User: The target is Protein Turandot B from Drosophila sechellia: YSNQERQRDSRRVAEIMRTSLDDNTKINRIQELLTIYNRMAPSLRPDERARIDRFISRHTEGIIVDGVPSQGGARKIFKKTLSPAAKSVATGFFTELGASLASLFTSWFPTTTTERNH

The starting antibody Fv, numbered sequentially along each chain, is: VH: EVQLVQSGAEVKKPGESLKISCKGSGYDFTFGTIGWVRQMPGKGLEWMGDISLVLDRITYSEKFKVQVTISADKSISTAYLQWSSLKASDTAMYYCARKGPDGGSGGYGAYGYWGQGTLVTVSS VL: DIVMTQTPLSLSVTPGQPASISCRSSQSLLEDDGDTYLHWYLQKPGQSPQLLIYKVSNRASGVPDRFSGSGSGTDFTLKISRVEAEDVGVYYCSQNTFDSTTFGQGTKVEIK

The two are predicted to dock like this:
């Protein structure tokens, strides 16, 4: 995970958080935030990575289960359609994931000196 | 509805390899965590490990991490448990299970959905 | 590893009477998010395990209200207010705090 990749990803996370203003945009941007996290994860401390991995796993498990079509009425077959409750969980997850990534990048570059992650 | 369907029973000899499967349906498999649980004849449940499909991360129990390989193929919504060389002591029922609430908020970590089990018999 | 210890390991109950199963962990199960990841499962004879209670006290979907969970820290209890014939089987407590899962030894519940 090069210093150049980190700087690019840091700017992209900031842009995503600044410009994702409605629920649908936030939900559609979750996958990009996860992709950025997966690039940085090997460079994180083991305890920090484990904590964030648990957070991601637990929140994504809830999103998927809530999106299963019901039998009553003509509900759509499972696709990207989420119930209001599932939308609320997904947007909360977007906000917390984005804030966590931004915080990690802030602590990564406290100065102009580049260092290897332990 | 979430379903986990496991491959059929296996009768094997010591030293043979084996790969058993767990196919998930009724949810987006790429957002699931699938665990594997062993139950030896007449014994309790033992967690072997799990795989997070969203993170592509495998976590093993210390007891099992050198004995088995956990993997998945997202394109066919299938998780796997594999031995390179079976032992008679591997005779057991093997369950797959998916983490997740069965209608609540995310992240409670319990195995809410279980496969039917795969009986593996290893004898000379 | 967190060790989960169940008592009793076997329980014989008259139909309609209450039952109580204890589960003790070797360390606190409270996580940084304020939740306690202690769960209860039932395995009926010849069946796969099924989730009964998650996060100490929450009943899984379809679980009758005669099942209740309580506890905190390291000490947890599953109660069945009136045992029915369909409640026979082996009950397991489980934790999945941090990165791993462990099960208790199981408590076999029988009708006498």
């Amino acid at each position: 995970y090069s210093n150049q990749e980190r700087q690019r990803d840091s700017r992209r996370v900031a842009e995503i958080m600044r410009t994702s203003l409605d629920d649908n945009t936030k939900i559609n941007r979750i996958q990009e935030l996860l992709t950025i996290y997966n690039r940085m994860a090997p460079s994180l401390r083991p305890d920090e990575r484990a904590r964030i991995d648990r957070f991601i796993s637990r929140h994504t498990e809830g999103i998927i289960v809530d999106g299963v079509p019901s039998q009553g009425g003509a509900r759509k077959i499972f696709k990207k359609t989420l119930s209001p409750a599932a939308k609320s969980v997904a947007t909360g997850f977007f906000t917390e994931l984005g804030a966590s990534l931004a915080s990690l990048f802030t602590s990564w570059f406290p100065t102009t000196t580049t260092e290897r992650n332990h | 509805e979430v379903q986990l369907v496991q491959s059929g029973a296996e009768v094997k000899k010591p030293g043979e390899s084996l790969k058993i499967s767990c196919k998930g349906s009724g949810y987006d498999f790429t957002f699931g965590t699938i665990g594997w649980v062993r139950q030896m004849p007449g014994k309790g449940l033992e967690w072997m490990g799990d795989i997070s499909l969203v993170l592509d991360r495998i976590t093993y129990s210390e007891k099992f991490k050198v004995q088995v390989t956990i993997s998945a193929d997202k394109s066919i919504s299938t998780a796997y448990l594999q031995w390179s060389s079976l032992k008679a002591s591997d005779t057991a029922m093997y369950y797959c299970a998916r983490k997740g609430p069965d209608g609540g908020s995310g992240g409670y970590g319990a195995y809410g959905y279980w496969g039917q089990g795969t009986l593996v018999t290893v004898s000379s | 590893d967190i060790v989960m210890t169940q008592t009793p390991l076997s329980l014989s109950v008259t139909p309609g009477q209450p039952a109580s199963i204890s589960c003790r962990s070797s360390q606190s199960l409270l996580e940084d998010d304020g939740d306690t990841y202690l769960h209860w499962y039932l395995q009926k004879p010849g069946q796969s395990p099924q989730l009964l209670i998650y996060k100490v006290s929450n009943r899984a979907s379809g679980v009758p209200d005669r099942f209740s969970g309580s506890g905190s820290g390291t000490d947890f209890t599953l109660k069945i207010s009136r045992v029915e014939a369909e409640d026979v089987g082996v009950y397991y407590c489980s934790q999945n705090t941090f990165d791993s899962t462990t099960f208790g030894q199981g408590t076999k519940v029988e009708i006498k």

Advisor: All structures and binding effects here, however plausible, are predictions rather than measurements.

User: Do VH D28S, VH G107L and VL E31D together strengthen the hold on the target?

Advisor: No, predicted binding stays roughly level. VH S28 gains a backbone hydrogen bond with target V65, VH L107 rests against target R58 and H59, and VL D31 keeps the salt bridge to R58. VL N96 loses its bond to R58, possibly offsetting the gains. The starting design remains the parent sequence.

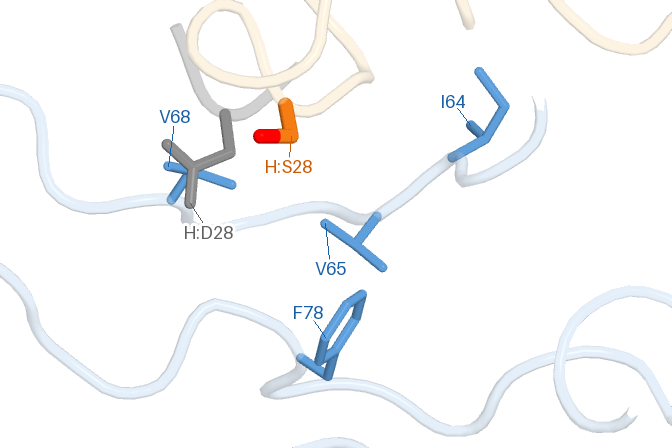
VH D28S, old side chain gray and new orange, with target I64, V65, V68 and F78 in blue. The close-ups each come from a single predicted structure, whose polar contacts are dashed; the text follows the consensus of the predictions, so the two can differ.

User: What is the net effect of VL N96E with VL F98Q?

Advisor: None is predicted, so both are dropped. VL 96 bonds to target R58 through its backbone, which glutamate does too, and VL 98 only grazes the target either way.

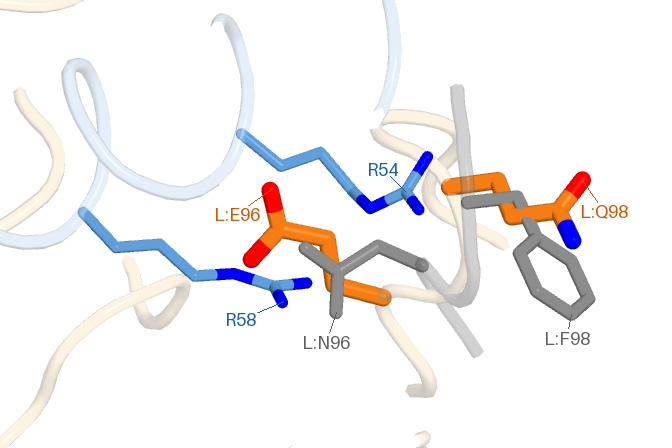
VL N96E and F98Q beside target R54 and R58.

User: Suppose someone swaps in VH F31L and VL N96D. Is that an upgrade?

Advisor: No, the prediction is a wash. VL D96 adds a salt bridge to target R58, but the antibody shifts, VH 31 trades target T60 for I77, and VH Y27 leaves target I64. Neither change stays.

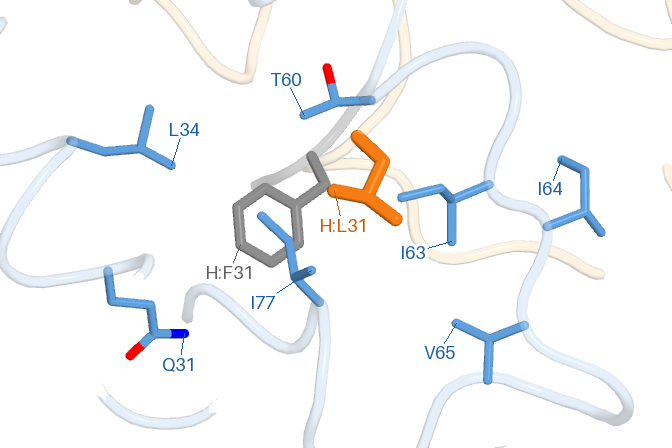
VH F31L with target residues including T60, I63, I64 and I77.

User: True or false: VH D28W, F31H and G106S with VL D32E strengthen binding.

Advisor: False; modelled binding is essentially unchanged. In a shifted pose, VH W28 nestles among hydrophobic target residues including I63, V65 and F78, while VH H31 gives up the contact with target T60. VH S106 and VL E32 find no steady partner. The parent sequence stands.

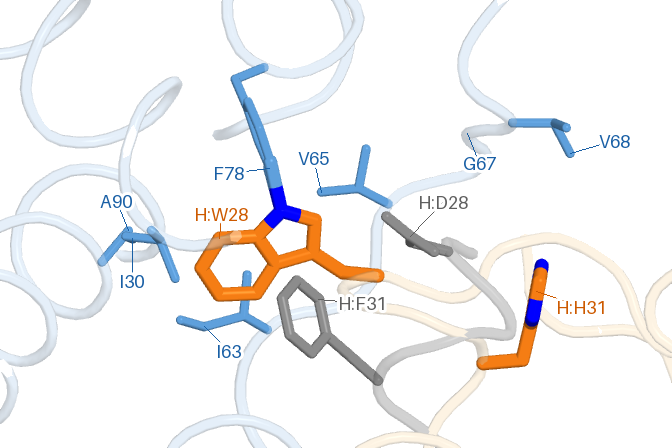
VH D28W and F31H near target I63, V65 and F78, with the old binder overlaid on the new pose.

User: Does VH Y108T tighten the grip?

Advisor: Yes, predicted binding strengthens slightly, and this variant becomes the parent sequence. The tyrosine has no stable contact, whereas the backbones of VH T108 and G109 hydrogen-bond to target E61. A smaller residue may let CDR-H3 settle around that carboxylate.

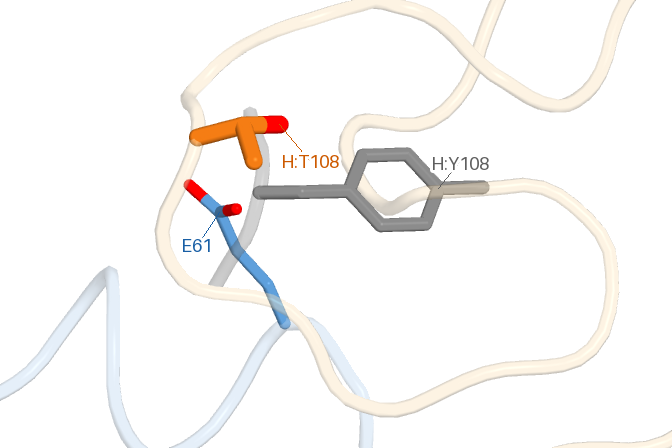
VH Y108T beside target E61.

User: What is the net effect of VH S52I, K99R and G107L plus VL E31D?

Advisor: A predicted net gain, and all are carried forward. VH 52, previously unengaged, now lies against target D53 and S57. VH 99 exchanges contact with target E61 for a hydrogen bond to S57. VH 107 trades a backbone bond with target R58 for packing against H59 and E61, and VL 31 keeps its bridge to R58 but loses target R54. Larger aliphatic side chains may cover the helix better, though no change is isolated.

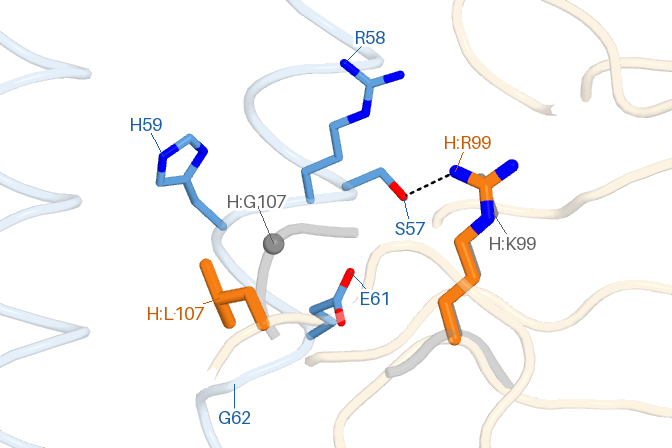
VH G107L and K99R near target S57, R58, H59 and E61, with the old binder overlaid on the new pose.

User: Would VH P101A with VL T97V and F98G be an upgrade?

Advisor: Yes, a slight computed upgrade, and all are kept. VH A101 largely withdraws from target E61 and G62, VL V97 retains the backbone bond to target R58, and VL G98 sheds a scarcely used ring. VL D33 gains a salt bridge to R58, which may explain the benefit.

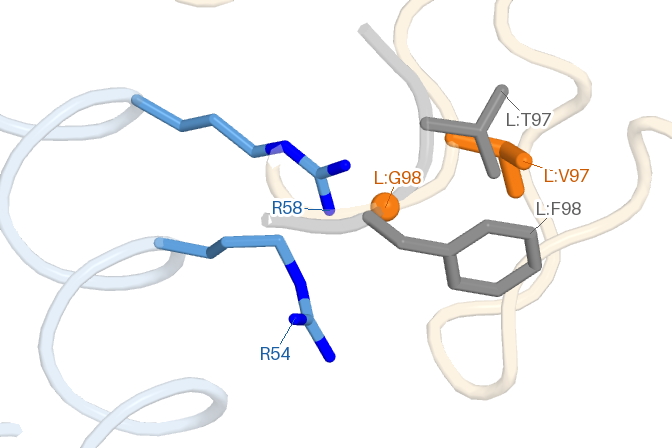
VL T97V and F98G near target R54 and R58.

User: True or false: VH S105G strengthens binding.

Advisor: False; expected binding hardly moves, so serine stays. Both residues merely brush target V89, suggesting that the hydroxyl contributes little.

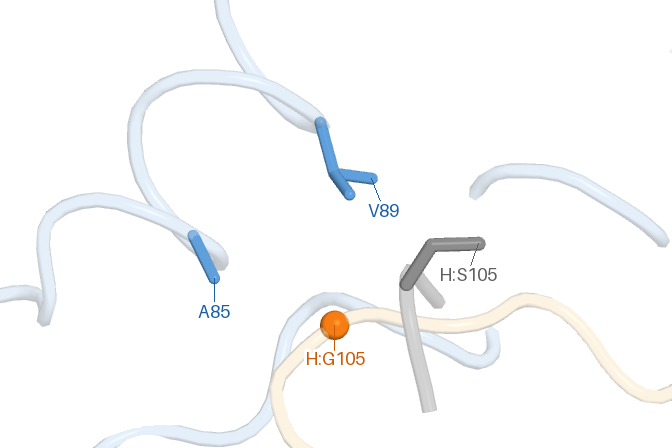
VH S105G near target A85 and V89.

User: Do VH R99L and VL D31E improve the hold?

Advisor: No, predicted binding stays about the same. VH 99 only skims target S57 and E61, before and after. The pose moves and VL D33 loses its bridge to target R58, but either acid at VL 31 pairs with that arginine. Both changes are set aside.

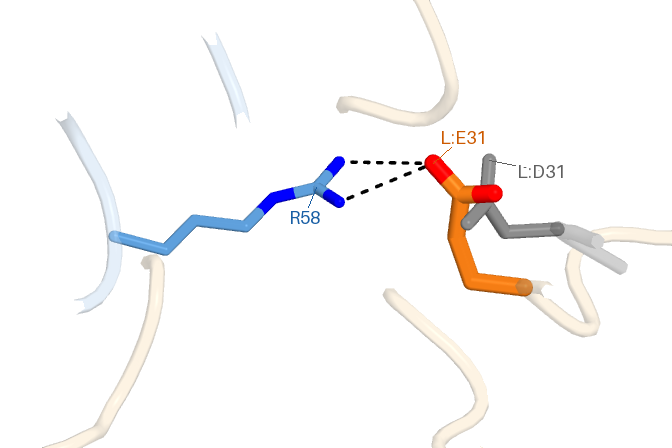
VL D31E beside target R58.

User: What is the net effect of VH F29Q, VH R99W and VL D31E?

Advisor: No net effect is modelled, and the parent sequence stands. VH Q29 reaches target P69, and VH W99 leans on target S57 and R58. However, VL 31 switches its salt bridge from R58 to target R54, and VL N96 releases R58, so gains and losses may cancel.

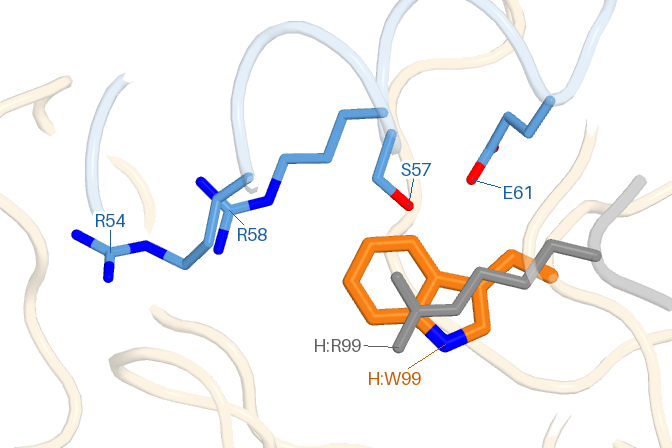
VH R99W among target R54, S57, R58 and E61.

User: Suppose VH D28W goes in alone. Is that an upgrade?

Advisor: No, a predicted downgrade, so aspartate stays. Tryptophan turns a glancing contact into packing against target V65 and P69, while VH Y27 leaves target I64 and VH L55 leaves target N38. Neutral variants show those losses too, so the contacts do not explain the decline.

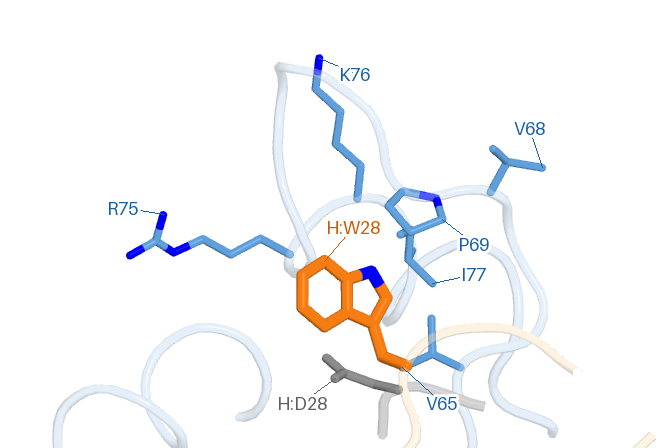
VH D28W with target residues including V65, P69 and R75.

User: True or false: VH T108F strengthens binding.

Advisor: False; computed binding weakens, and threonine is retained. It hydrogen-bonds to target E61 through both backbone and hydroxyl. Phenylalanine loses those bonds and lies against target R58, apparently a poor exchange.

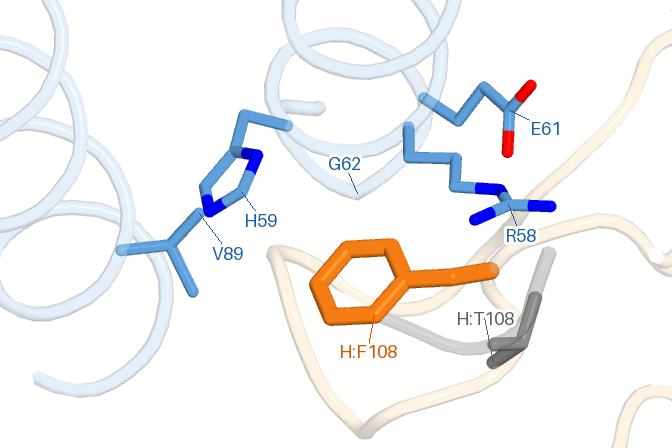
VH T108F near target R58, H59 and E61.

User: Does VH T108K with VL N96Y strengthen the hold?

Advisor: No, predicted binding gets weaker, and neither is kept. VH K108 preserves the backbone bond to target E61 but loses the side-chain bond, despite its complementary charge. VL Y96 adds packing against target R54 and R58, and the pose shifts. The missing hydroxyl is a plausible cause, though the tyrosine could contribute.

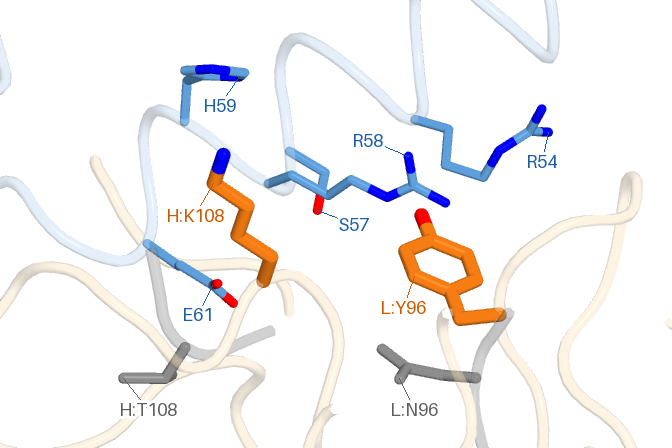
VH T108K and VL N96Y near target R54, R58 and E61.

User: What is the net effect of VL D32E alone?

Advisor: None is expected, so it is dropped. The longer acid forms a salt bridge with target R51, which aspartate hardly reaches. Meanwhile VH Y27 and F31 lose target I64 and I63 respectively, perhaps cancelling the benefit.

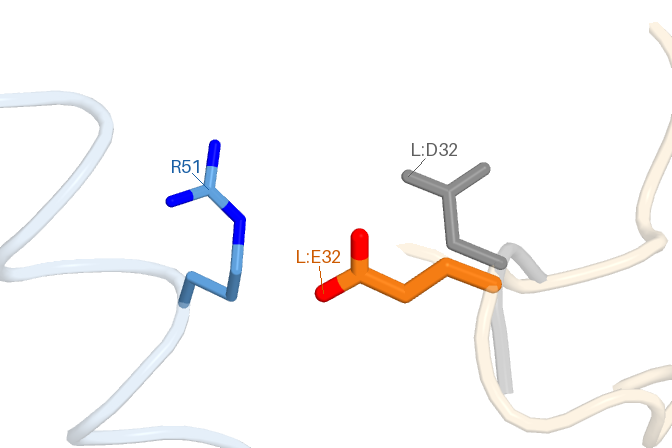
VL D32E beside target R51.

User: Would swapping in VH I52L and L107G be an upgrade?

Advisor: No, a modelled downgrade, and the parent sequence stands. VH L52 keeps target D53 and S57 and adds I56. VH G107 makes backbone bonds to target R58 and E61 but has no side chain to cover H59, and the antibody repositions. Either that lost packing or the altered branching at VH 52 could be responsible.

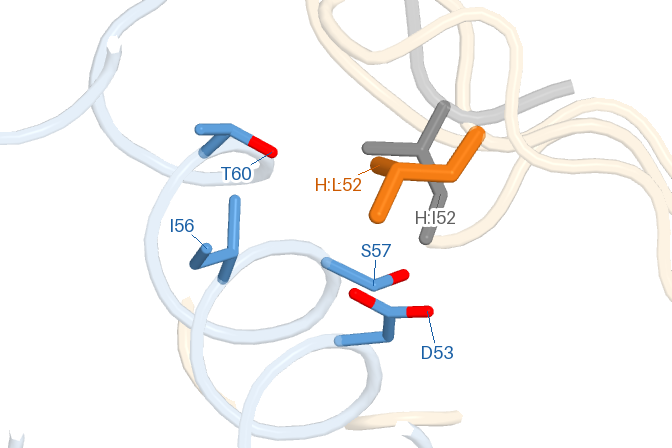
VH I52L among target D53, I56, S57 and T60.

User: True or false: VH Y111F with VL L29V strengthens binding.

Advisor: True, predicted binding improves slightly, and both join the parent sequence. Neither position steadily contacts the target, before or after. VH L107 gains packing against target R58, so the effect may be indirect, through loop shape.

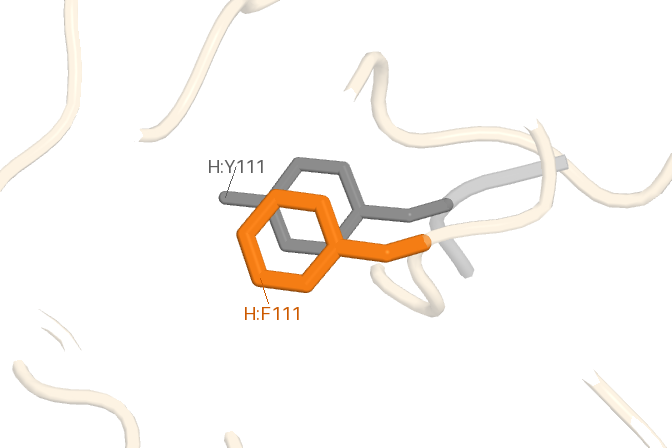
VH Y111F, with no target residue close enough to draw.

User: Does VH G32S tighten the grip?

Advisor: No, computed binding is slightly weaker, so glycine stays. Its faint contact with target T60 disappears, and neighbouring VH F31 loses target T60 and I63. Even a small side chain may disturb this part of CDR-H1.

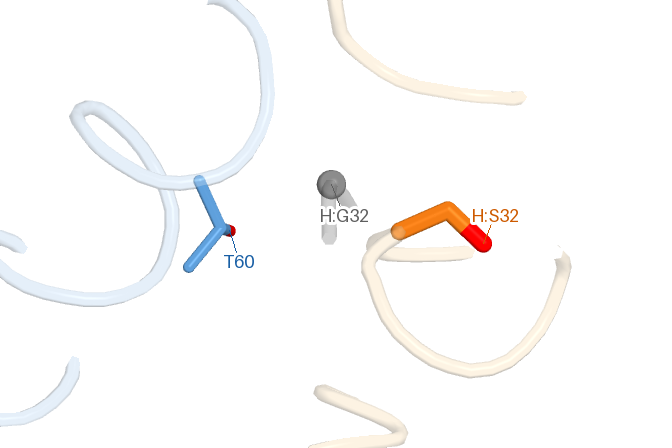
VH G32S near target T60.

User: What is the net effect of VH Y113W?

Advisor: No net effect is predicted, and tyrosine remains. It only grazes target I64, and the larger ring finds no lasting contact.

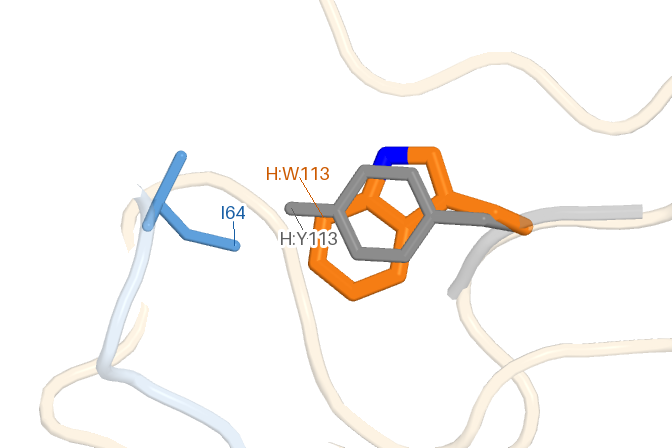
VH Y113W near target I64.

User: Suppose someone swaps in VH L107Q. Is that an upgrade?

Advisor: No, more of a wash in the predictions, so leucine stays. Glutamine still lies along target R58 and H59 and adds a hydrogen bond to H59, while the backbone bonds to target R58 and E61 disappear. Reach may matter more here than strict hydrophobicity.

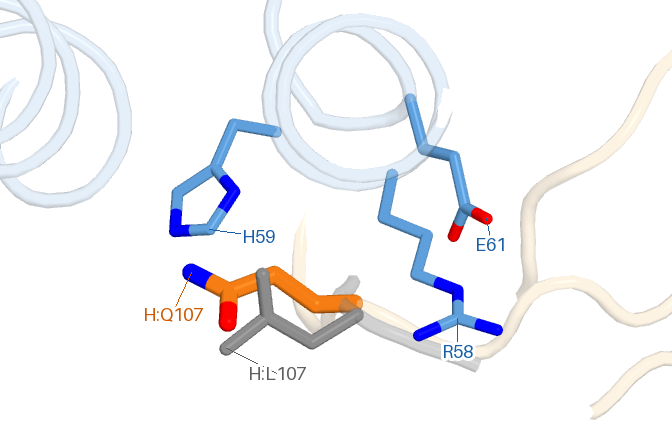
VH L107Q beside target R58, H59 and E61.

User: Which design is best overall, and what does this target want?

Advisor: The best carries VH S52I, K99R, P101A, G107L, Y108T and Y111F with VL L29V, E31D, T97V and F98G: VH: EVQLVQSGAEVKKPGESLKISCKGSGYDFTFGTIGWVRQMPGKGLEWMGDIILVLDRITYSEKFKVQVTISADKSISTAYLQWSSLKASDTAMYYCARRGADGGSGLTGAFGYWGQGTLVTVSS VL: DIVMTQTPLSLSVTPGQPASISCRSSQSVLDDDGDTYLHWYLQKPGQSPQLLIYKVSNRASGVPDRFSGSGSGTDFTLKISRVEAEDVGVYYCSQNVGDSTTFGQGTKVEIK

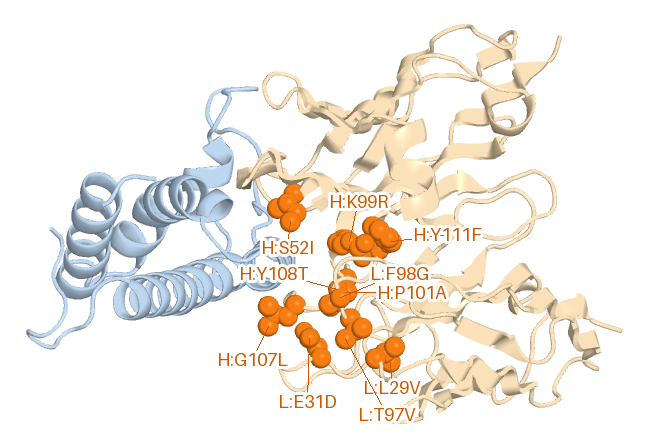
The final complex, target pale blue and binder pale orange, with changed side chains as orange spheres.

It is predicted to bind far better than the starting design, with moderate confidence in the modelled interface.

The predictions favor a binder that surrounds the charged residues of the target helix from D53 to E61. Target R58 takes salt bridges from the acids VL D31 and D33, a hydrogen bond from VL Y37, and backbone bonds from VL N96 and V97. Target R54 pairs with VL D99, and target D53 with VH R57. Target E61 is held by the backbone of VH 107 to 109, where a small hydroxyl-bearing threonine at VH 108 has the clearest support from single changes.

Around this polar core, they favor aliphatic side chains at VH 52, 54 and 55, which together cover target L34, Y37, D53, I56 and S57. VH 107 suits a side chain long enough to lie over target H59, either leucine or glutamine. The aromatic VH Y27 and F31 meet target T60, I63 and I64.

They disfavor bulky residues at VH 108, tryptophan alone at VH 28, leucine at VH 52 combined with glycine at VH 107 and, mildly, serine at VH 32. Extra packing or salt bridges at the rim are no guarantee of better predicted binding, since they often come with contacts lost elsewhere.